# Fitting a helical minibinder to acylphosphatase

How does a small protein grip a surface where a glycine-rich loop and charged arginines lie beside exposed hydrophobic side chains? Polar groups need partners to replace the water they lose, while nonpolar groups need a close match in shape. That is the problem posed by our target, an acylphosphatase from Gemmataceae.

Here is the target: MAKVVYYSGHVQGVGFRATTAWIARTHPQIRGWVRNLSDGRVELLADGESSAIETFLADVRERMADHITAEETFEREPDQALTGFRIAH

And here is our starting binder, 86 residues long: ETLDPEEVRRELRKLIKIVDARDAEGFKRFIREKYQWVEDSGLPQNQKDAVDNFLDILSAFVEDSGGMSIDETVRMLKSMIYGFMQ

The two are predicted to dock like this:
């Protein structure tokens, strides 16, 4: 499955994309990407097994907790073309 | 061709010195040179991807660090570089 999360708060300018991609290195079962949105939010796509996604998202939330004021999560169709976790633009 | 761990560590120690010096132009130059080196290499694709991914992370961290102090940025960069050496 896949999930998309939108993070609001002081989330740009604080290393969010890089920190997320760094965390993803310890979650090799997760595919996806992270990018900055023009409205100031960060968009994260996580593709994988449901419990693995939740574990990964919990690590991101824990690391970035001081910067996140809100998050919204949506389910998405899996993307079979994804081959790892990368920073997107 | 395959990554030589000792050569990787030598190159990453150079990067640590650049980061410690707060040398923003040296950092950009180092990263650019390593992207080119990967492109020109005969490394297996999985190793090229791993090095490119790490270079992407470092580049994005600096790009996304405008709201951080220079000391915190340096500390975080070094933490990631030391982690990659493992």
């Amino acid at each position: 499955m896949a999930k998309v999360v939108y993070y609001s708060g002081h989330v740009q300018g604080v290393g969010f994309r890089a920190t997320t991609a760094w965390i993803a290195r310890t979650h090799p079962q997760i595919r996806g990407w992270v990018r900055n949105l023009s409205d100031g939010r960060v968009e994260l796509l996580a593709d994988g097994e449901s419990s693995a996604i939740e574990t990964f998202l919990a690590d991101v939330r824990e690391r970035m907790a001081d910067h996140i004021t809100a998050e919204e999560t949506f389910e998405r169709e899996p993307d079979q073309a994804l081959t790892g976790f990368r920073i997107a633009h | 061709e395959t990554l030589d761990p000792e050569e990787v560590r030598r190159e990453l120690r150079k990067l640590i010195k650049i980061v410690d010096a707060r040398d923003a132009e040296g950092f950009k130059r180092f990263i650019r040179e390593k992207y080119q080196w990967v492109e020109d290499s005969g490394l297996p694709q999985n190793q090229k991807d791993a090095v490119d991914n790490f270079l992407d992370i470092l580049s994005a961290f600096v790009e996304d660090s405008g709201g951080m102090s220079i000391d915190e940025t340096v500390r975080m960069l070094k933490s990631m570089i030391y982690g990659f050496m493992q």

Every structure and every verdict on binding here is predicted, and none is measured.

The binder leads with its third helix, supported by the following loop and helix 4. Each round edits the best design so far and is judged against it.

## Round 1: A60F and D64W

We begin with A60F and D64W in helix 3, which together score far below the starting design. Originally, A60 rests against target I87, while D64 forms a salt bridge with target R17 and hydrogen bonds with target V14, G15 and N36. The variant has no reliable placement. Crowding and lost charge pairing are both plausible causes, and we keep neither edit.

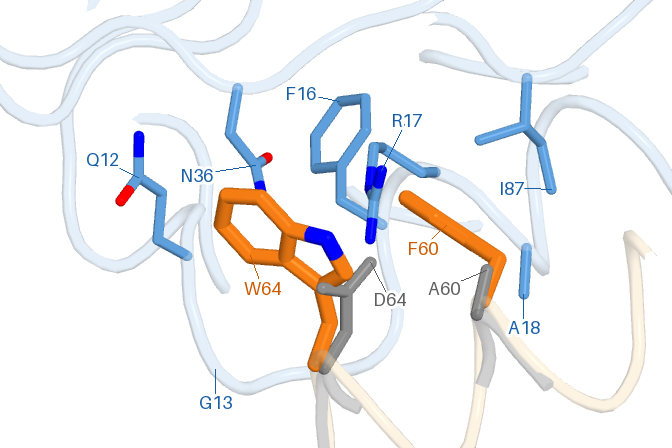
A60F and D64W overlaid on the earlier pose near target R17, N36 and I87, with old side chains gray, new ones orange and target residues blue. Here and below, any dashes link polar atoms that lie close in one sampled model; the text goes by what most predictions agree on, which may be fewer bonds.

## Round 2: F61Y and M80I

Pairing F61Y in helix 3 with M80I in helix 4 is expected to reduce affinity sharply. F61 normally lies against target G15 and A18, and M80 against target W22. Now the binder's position is uncertain. Perhaps the hydroxyl is hard to bury, or the branched isoleucine fits poorly.

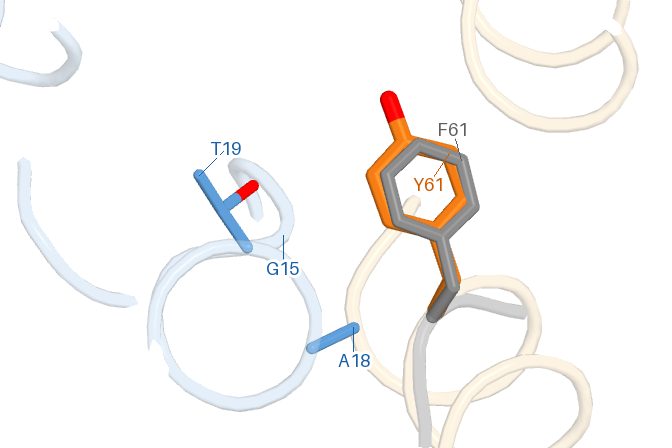
F61Y beside target G15, A18 and T19.

## Round 3: S65L

S65L, in the loop after helix 3, scores far below the start. Serine and leucine both just graze target G13, and binder G66 even gains a backbone hydrogen bond to that glycine. The contacts do not explain this loss.

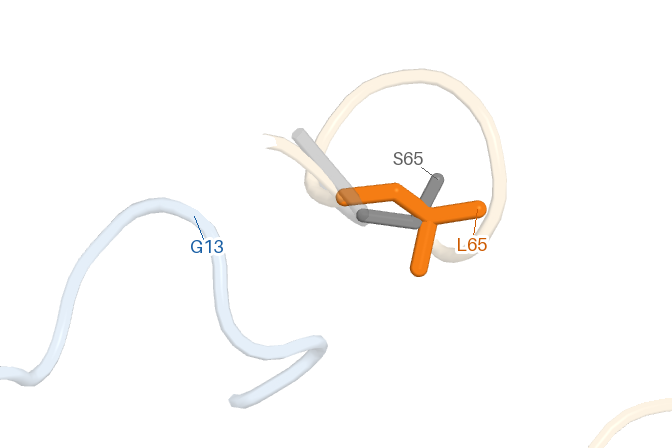
S65L beside target G13.

## Round 4: S65E and M80L

With S65E and M80L, we again land far below the start. The glutamate only brushes target G13, the leucine preserves methionine's contact with target W22, and binder N53 adds a hydrogen bond to target R25. Notice that an extra hydrogen bond does not guarantee a better design.

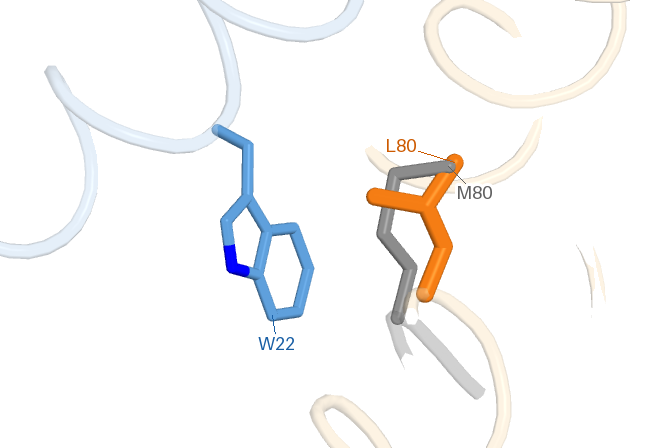
M80L beside target W22.

## Round 5: I57F

On its own, I57F is expected to reduce affinity greatly. This helix 3 isoleucine nestles among target A18, A21, W22 and R25, at the center of the interface. With phenylalanine, no convincing complex emerges. Both side chains are hydrophobic, so the likely problem is the size and shape of the ring.

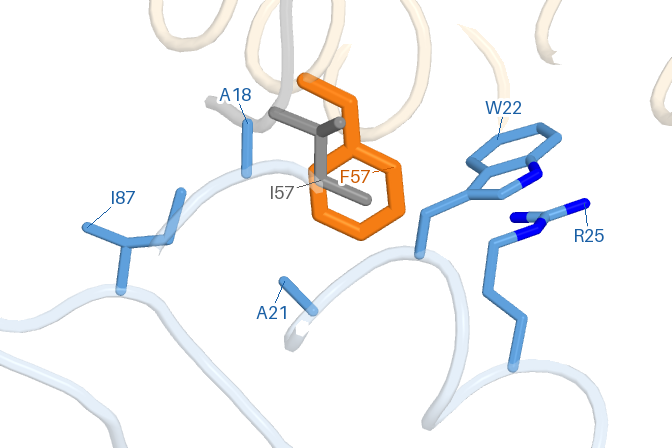
I57F with target A18, A21, W22, R25 and I87.

## Round 6: F61H and F84Y

Next come F61H and F84Y, scoring far below the start. F61 originally covers target G15 and A18, while F84, in helix 4, lies along target R25. Both rings become more polar, and the binder cannot be placed with confidence. Burying them may cost more, though we cannot separate their effects.

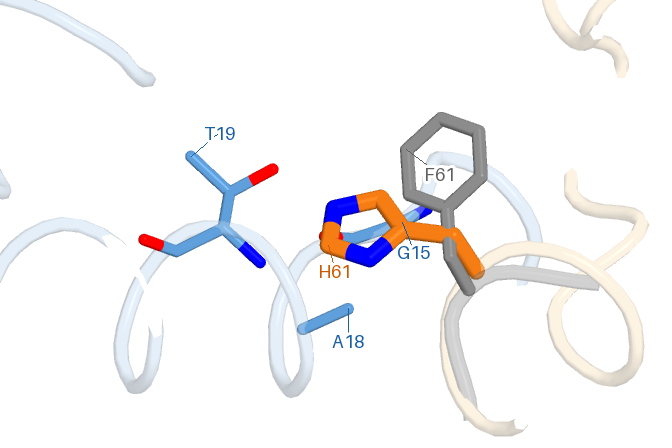
F61H overlaid on the earlier pose near target G15, A18 and T19.

## Round 7: N53W and D64Y

N53W with D64Y is expected to reduce affinity substantially. These positions hold opposite ends of the binding helix: N53 hydrogen-bonds to the backbone of target F85, and D64 engages target R17 and N36. With large aromatics there, the docking is unreliable, possibly because rings cannot reproduce those compact polar links.

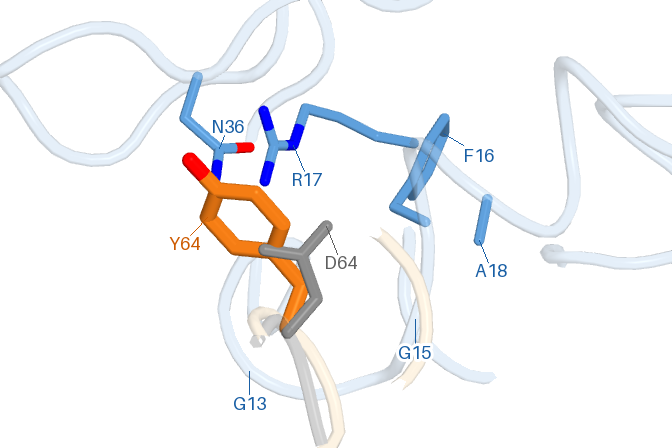
D64Y overlaid on the earlier pose near target G15, R17 and N36.

## Round 8: I57S and F61L

What about smaller side chains? I57S with F61L scores far below the start. The original residues together cover the target from G15 to R25, and the variant finds no dependable position. Serine plausibly leaves the hydrophobic center underfilled, but this pair cannot tell us what leucine does alone.

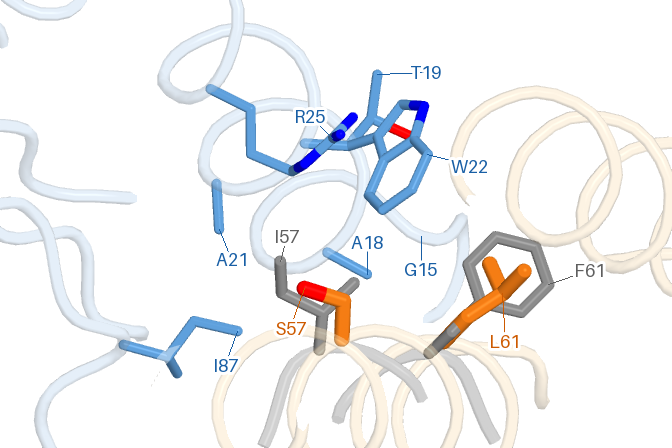
I57S and F61L with target G15, A18, A21, W22 and R25.

## Round 9: F54W and D64L

The combination of F54W and D64L, both in helix 3, also scores far below the start. Here the binder docks differently. Position 54 loses its contact with target W22, and position 64 leaves its polar partners to lie against target T19, W22 and R63. One reading is that the original residues help set the binder's orientation.

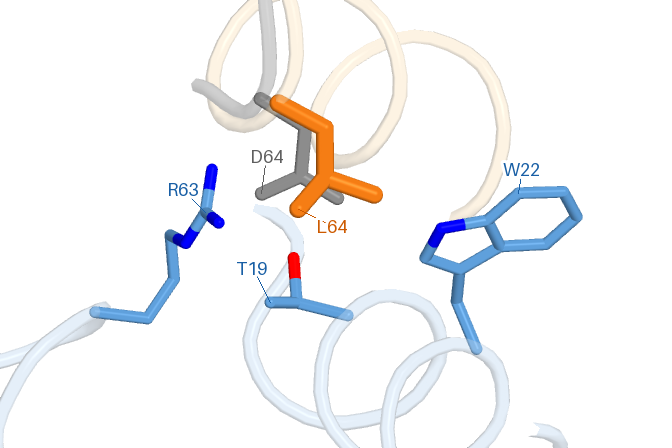
D64L near target T19, W22 and R63, with the old binder overlaid on the new pose.

## Round 10: R13N

R13N, in binder helix 1, scores about level with the start. Neither residue makes lasting contact with the target. The hydrogen bond from binder D64 to target N36 disappears, suggesting that this particular bond is dispensable. We stay with the starting design.

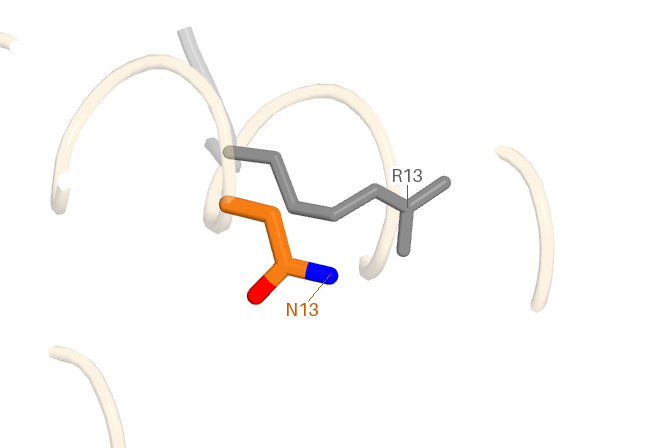
R13N, with no target residue near enough to draw.

## Round 11: G83Y

In helix 4, G83Y is expected to reduce affinity steeply. Glycine hardly reaches target W22, whereas tyrosine presses against it. The added contact evidently does not pay, perhaps because the ring disturbs the existing fit around the tryptophan.

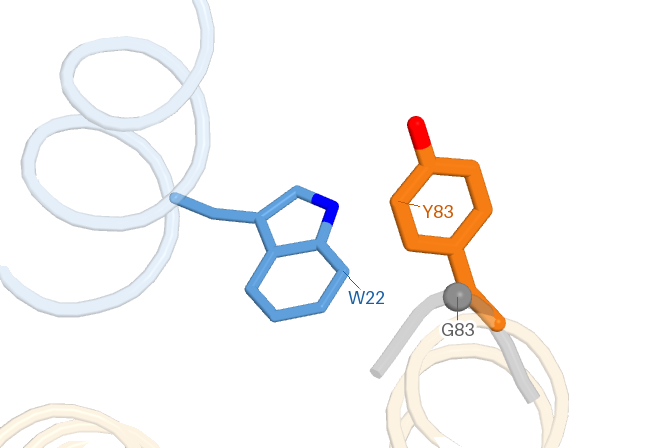
G83Y beside target W22.

## Round 12: A50S

A50S adds a hydroxyl to helix 3 and is expected to enhance affinity greatly. Alanine has no stable target contact, but serine hydrogen-bonds to target R25 through both backbone and side chain. Binder N53 gains a bond to the same arginine.

Arginine has several hydrogen-bond donors, so a cluster of acceptors plausibly holds it in place. This single edit earns the credit, and we carry it forward in the best design so far.

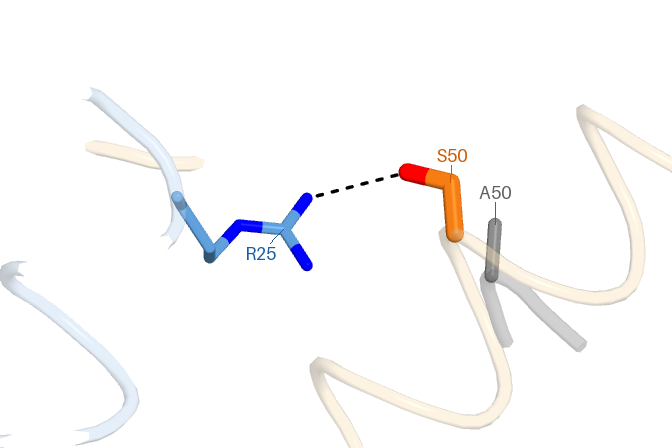
A50S beside target R25.

## Round 13: T73V

Added to that design, T73V leaves expected affinity essentially unchanged. This helix 4 position has no persistent target contact with either threonine or the similarly shaped valine. We keep threonine.

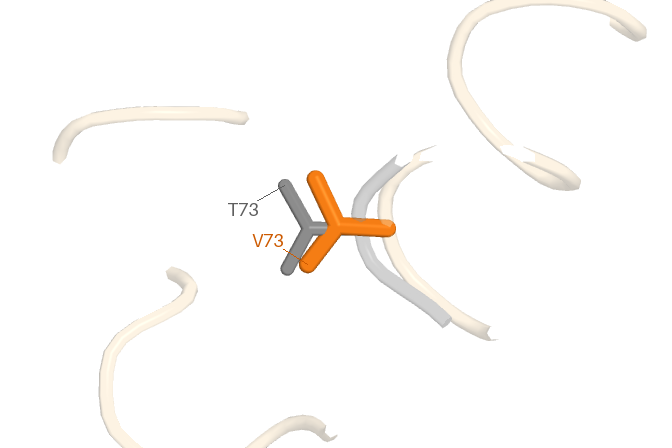
T73V, with no target residue within drawing distance.

## Round 14: S65T

S65T adds just a methyl group and scores far below the best design so far. The residue still only skims target G13. Binder D64 gains contact with target G15 and loses its bond to target N36, but round 10 tolerates that same loss. Given the leucine and glutamate variants too, the loop may need a small residue here to keep its shape.

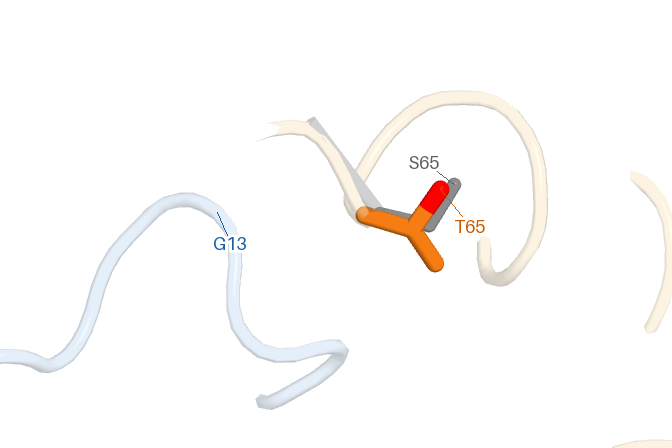
S65T beside target G13.

## Round 15: E39K and F61L

Together, E39K and F61L score above the best design so far. Position 39, in helix 2, has no regular target partner before or after. At 61, leucine keeps the contact with target A18 and gives up target G15, while binder M80 now reaches A18 too.

A smaller hydrophobic residue may let the helices settle differently, although the charge reversal could also contribute. Both edits go forward. Since leucine is acceptable here, I57S becomes the likelier culprit in round 8.

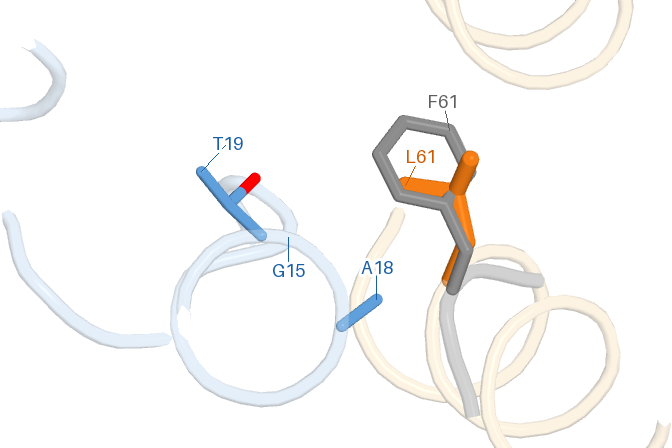
F61L beside target G15, A18 and T19.

## Round 16: M68Q

The loop edit M68Q scores roughly even with the best design so far. Glutamine preserves methionine's contact with target V14 and adds a backbone hydrogen bond to target G13. Binder D64 also picks up contacts with target G13 and G15. These bring no clear predicted benefit, so methionine stays.

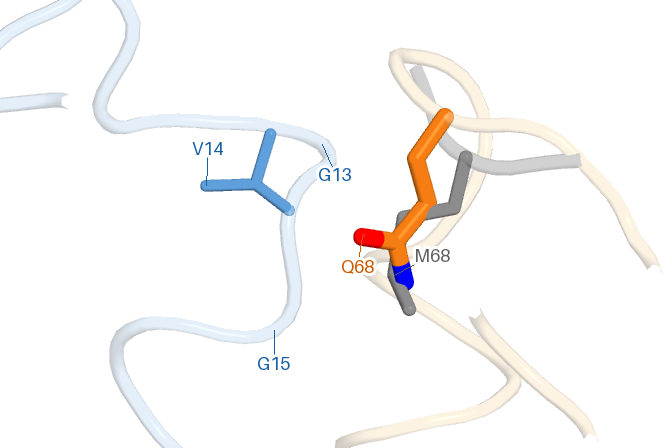
M68Q with target G13, V14 and G15.

## Round 17: D56S and D64S

Removing two helix 3 charges with D56S and D64S is expected to reduce affinity. Position 56 remains at the fringe of target I87. S64 retains the backbone bonds to target V14 and G15, but loses the links to target R17 and N36. Binder E63 loses its salt bridge to R17 as well. Leaving that arginine unpaired probably explains the decline, though neither edit is tested alone.

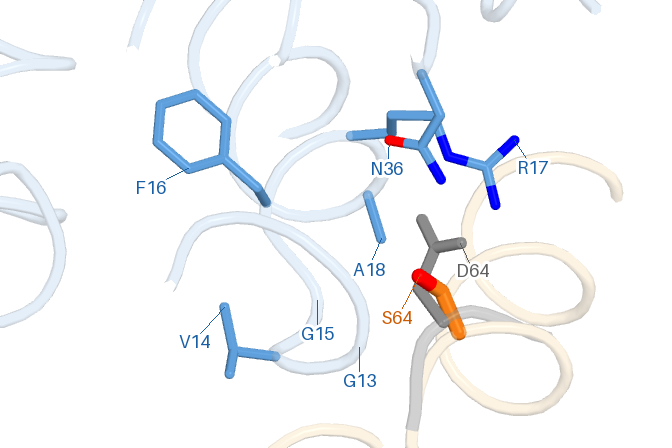
D64S with target V14, G15, R17 and N36.

## Round 18: I57F and M68K

I57F returns, now with M68K, and the pair scores far below the best design so far. Where I57 fitted beside target A18 and W22, and M68 against target V14, we now have no trustworthy arrangement. Round 5 suggests that phenylalanine is enough to cause this, leaving lysine's role unknown.

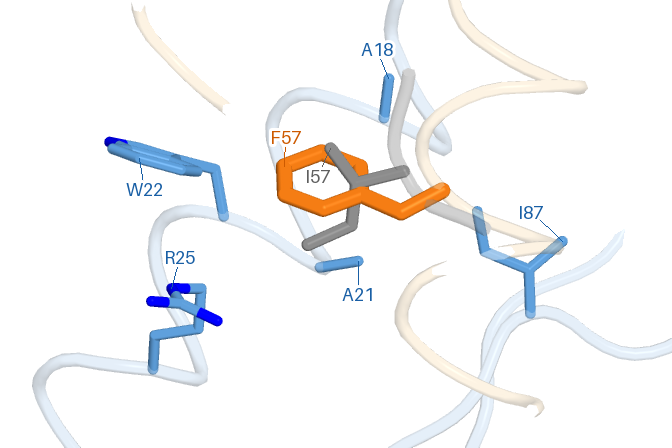
I57F among target A18, A21, W22, R25 and I87.

## Round 19: S50D and D52E

With S50D and D52E in helix 3, expected affinity holds about steady. Aspartate replaces serine's hydrogen bonds to target R25 with a salt bridge, while position 52 stays without a consistent target contact. Either way of engaging the arginine seems workable, and we adopt neither edit.

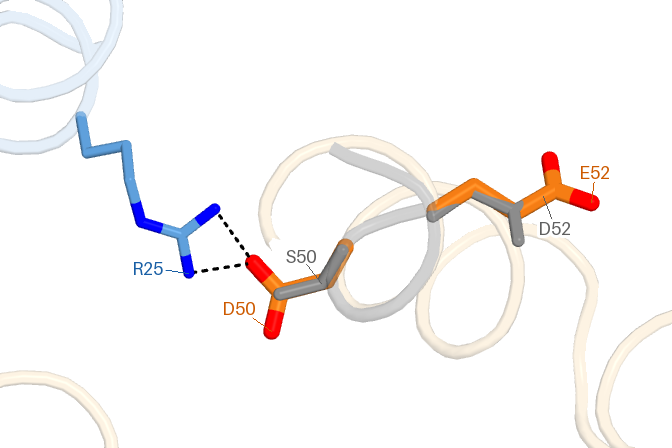
S50D and D52E with target R25.

## What this target wants

The best design overall carries E39K, A50S and F61L. It scores far above the start, and its interface is confidently predicted.

Its sequence is: ETLDPEEVRRELRKLIKIVDARDAEGFKRFIREKYQWVKDSGLPQNQKDSVDNFLDILSALVEDSGGMSIDETVRMLKSMIYGFMQ

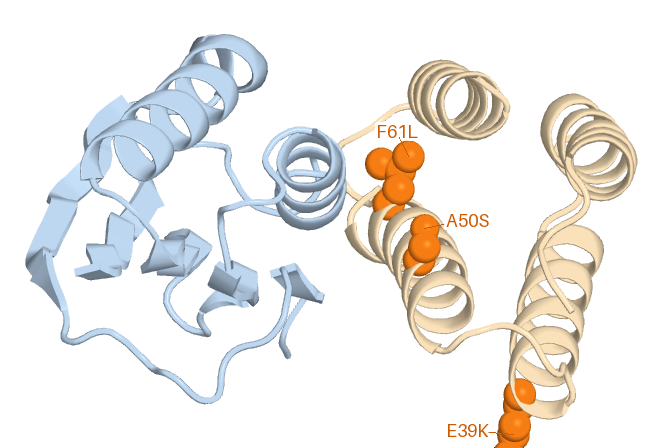
The final complex, with the target pale blue, the binder pale orange and side chains that differ from the start as orange spheres.

The predictions favor a closely fitted hydrophobic center. Binder I57 sits in the middle, with F54, L61 and M80 covering target A18 and W22. Around them, binder A60, M68 and F84 meet target I87, V14 and R25, respectively.

They also favor polar partners for both target arginines. R25 suits a small acceptor at binder position 50, serine or apparently aspartate, supported by binder N53. Target R17 suits the binder's acidic E63 and D64, while the backbones of D64 and G67 hydrogen-bond to the target's glycine-rich loop.

The predictions argue against phenylalanine at binder position 57, tyrosine at 83 and larger replacements for serine at 65. Less directly, paired edits warn against polar rings at 61 and against giving up aspartate at 64. On this surface, the computed advantage lies with modest side chains that fit closely and satisfy the polar groups nearby.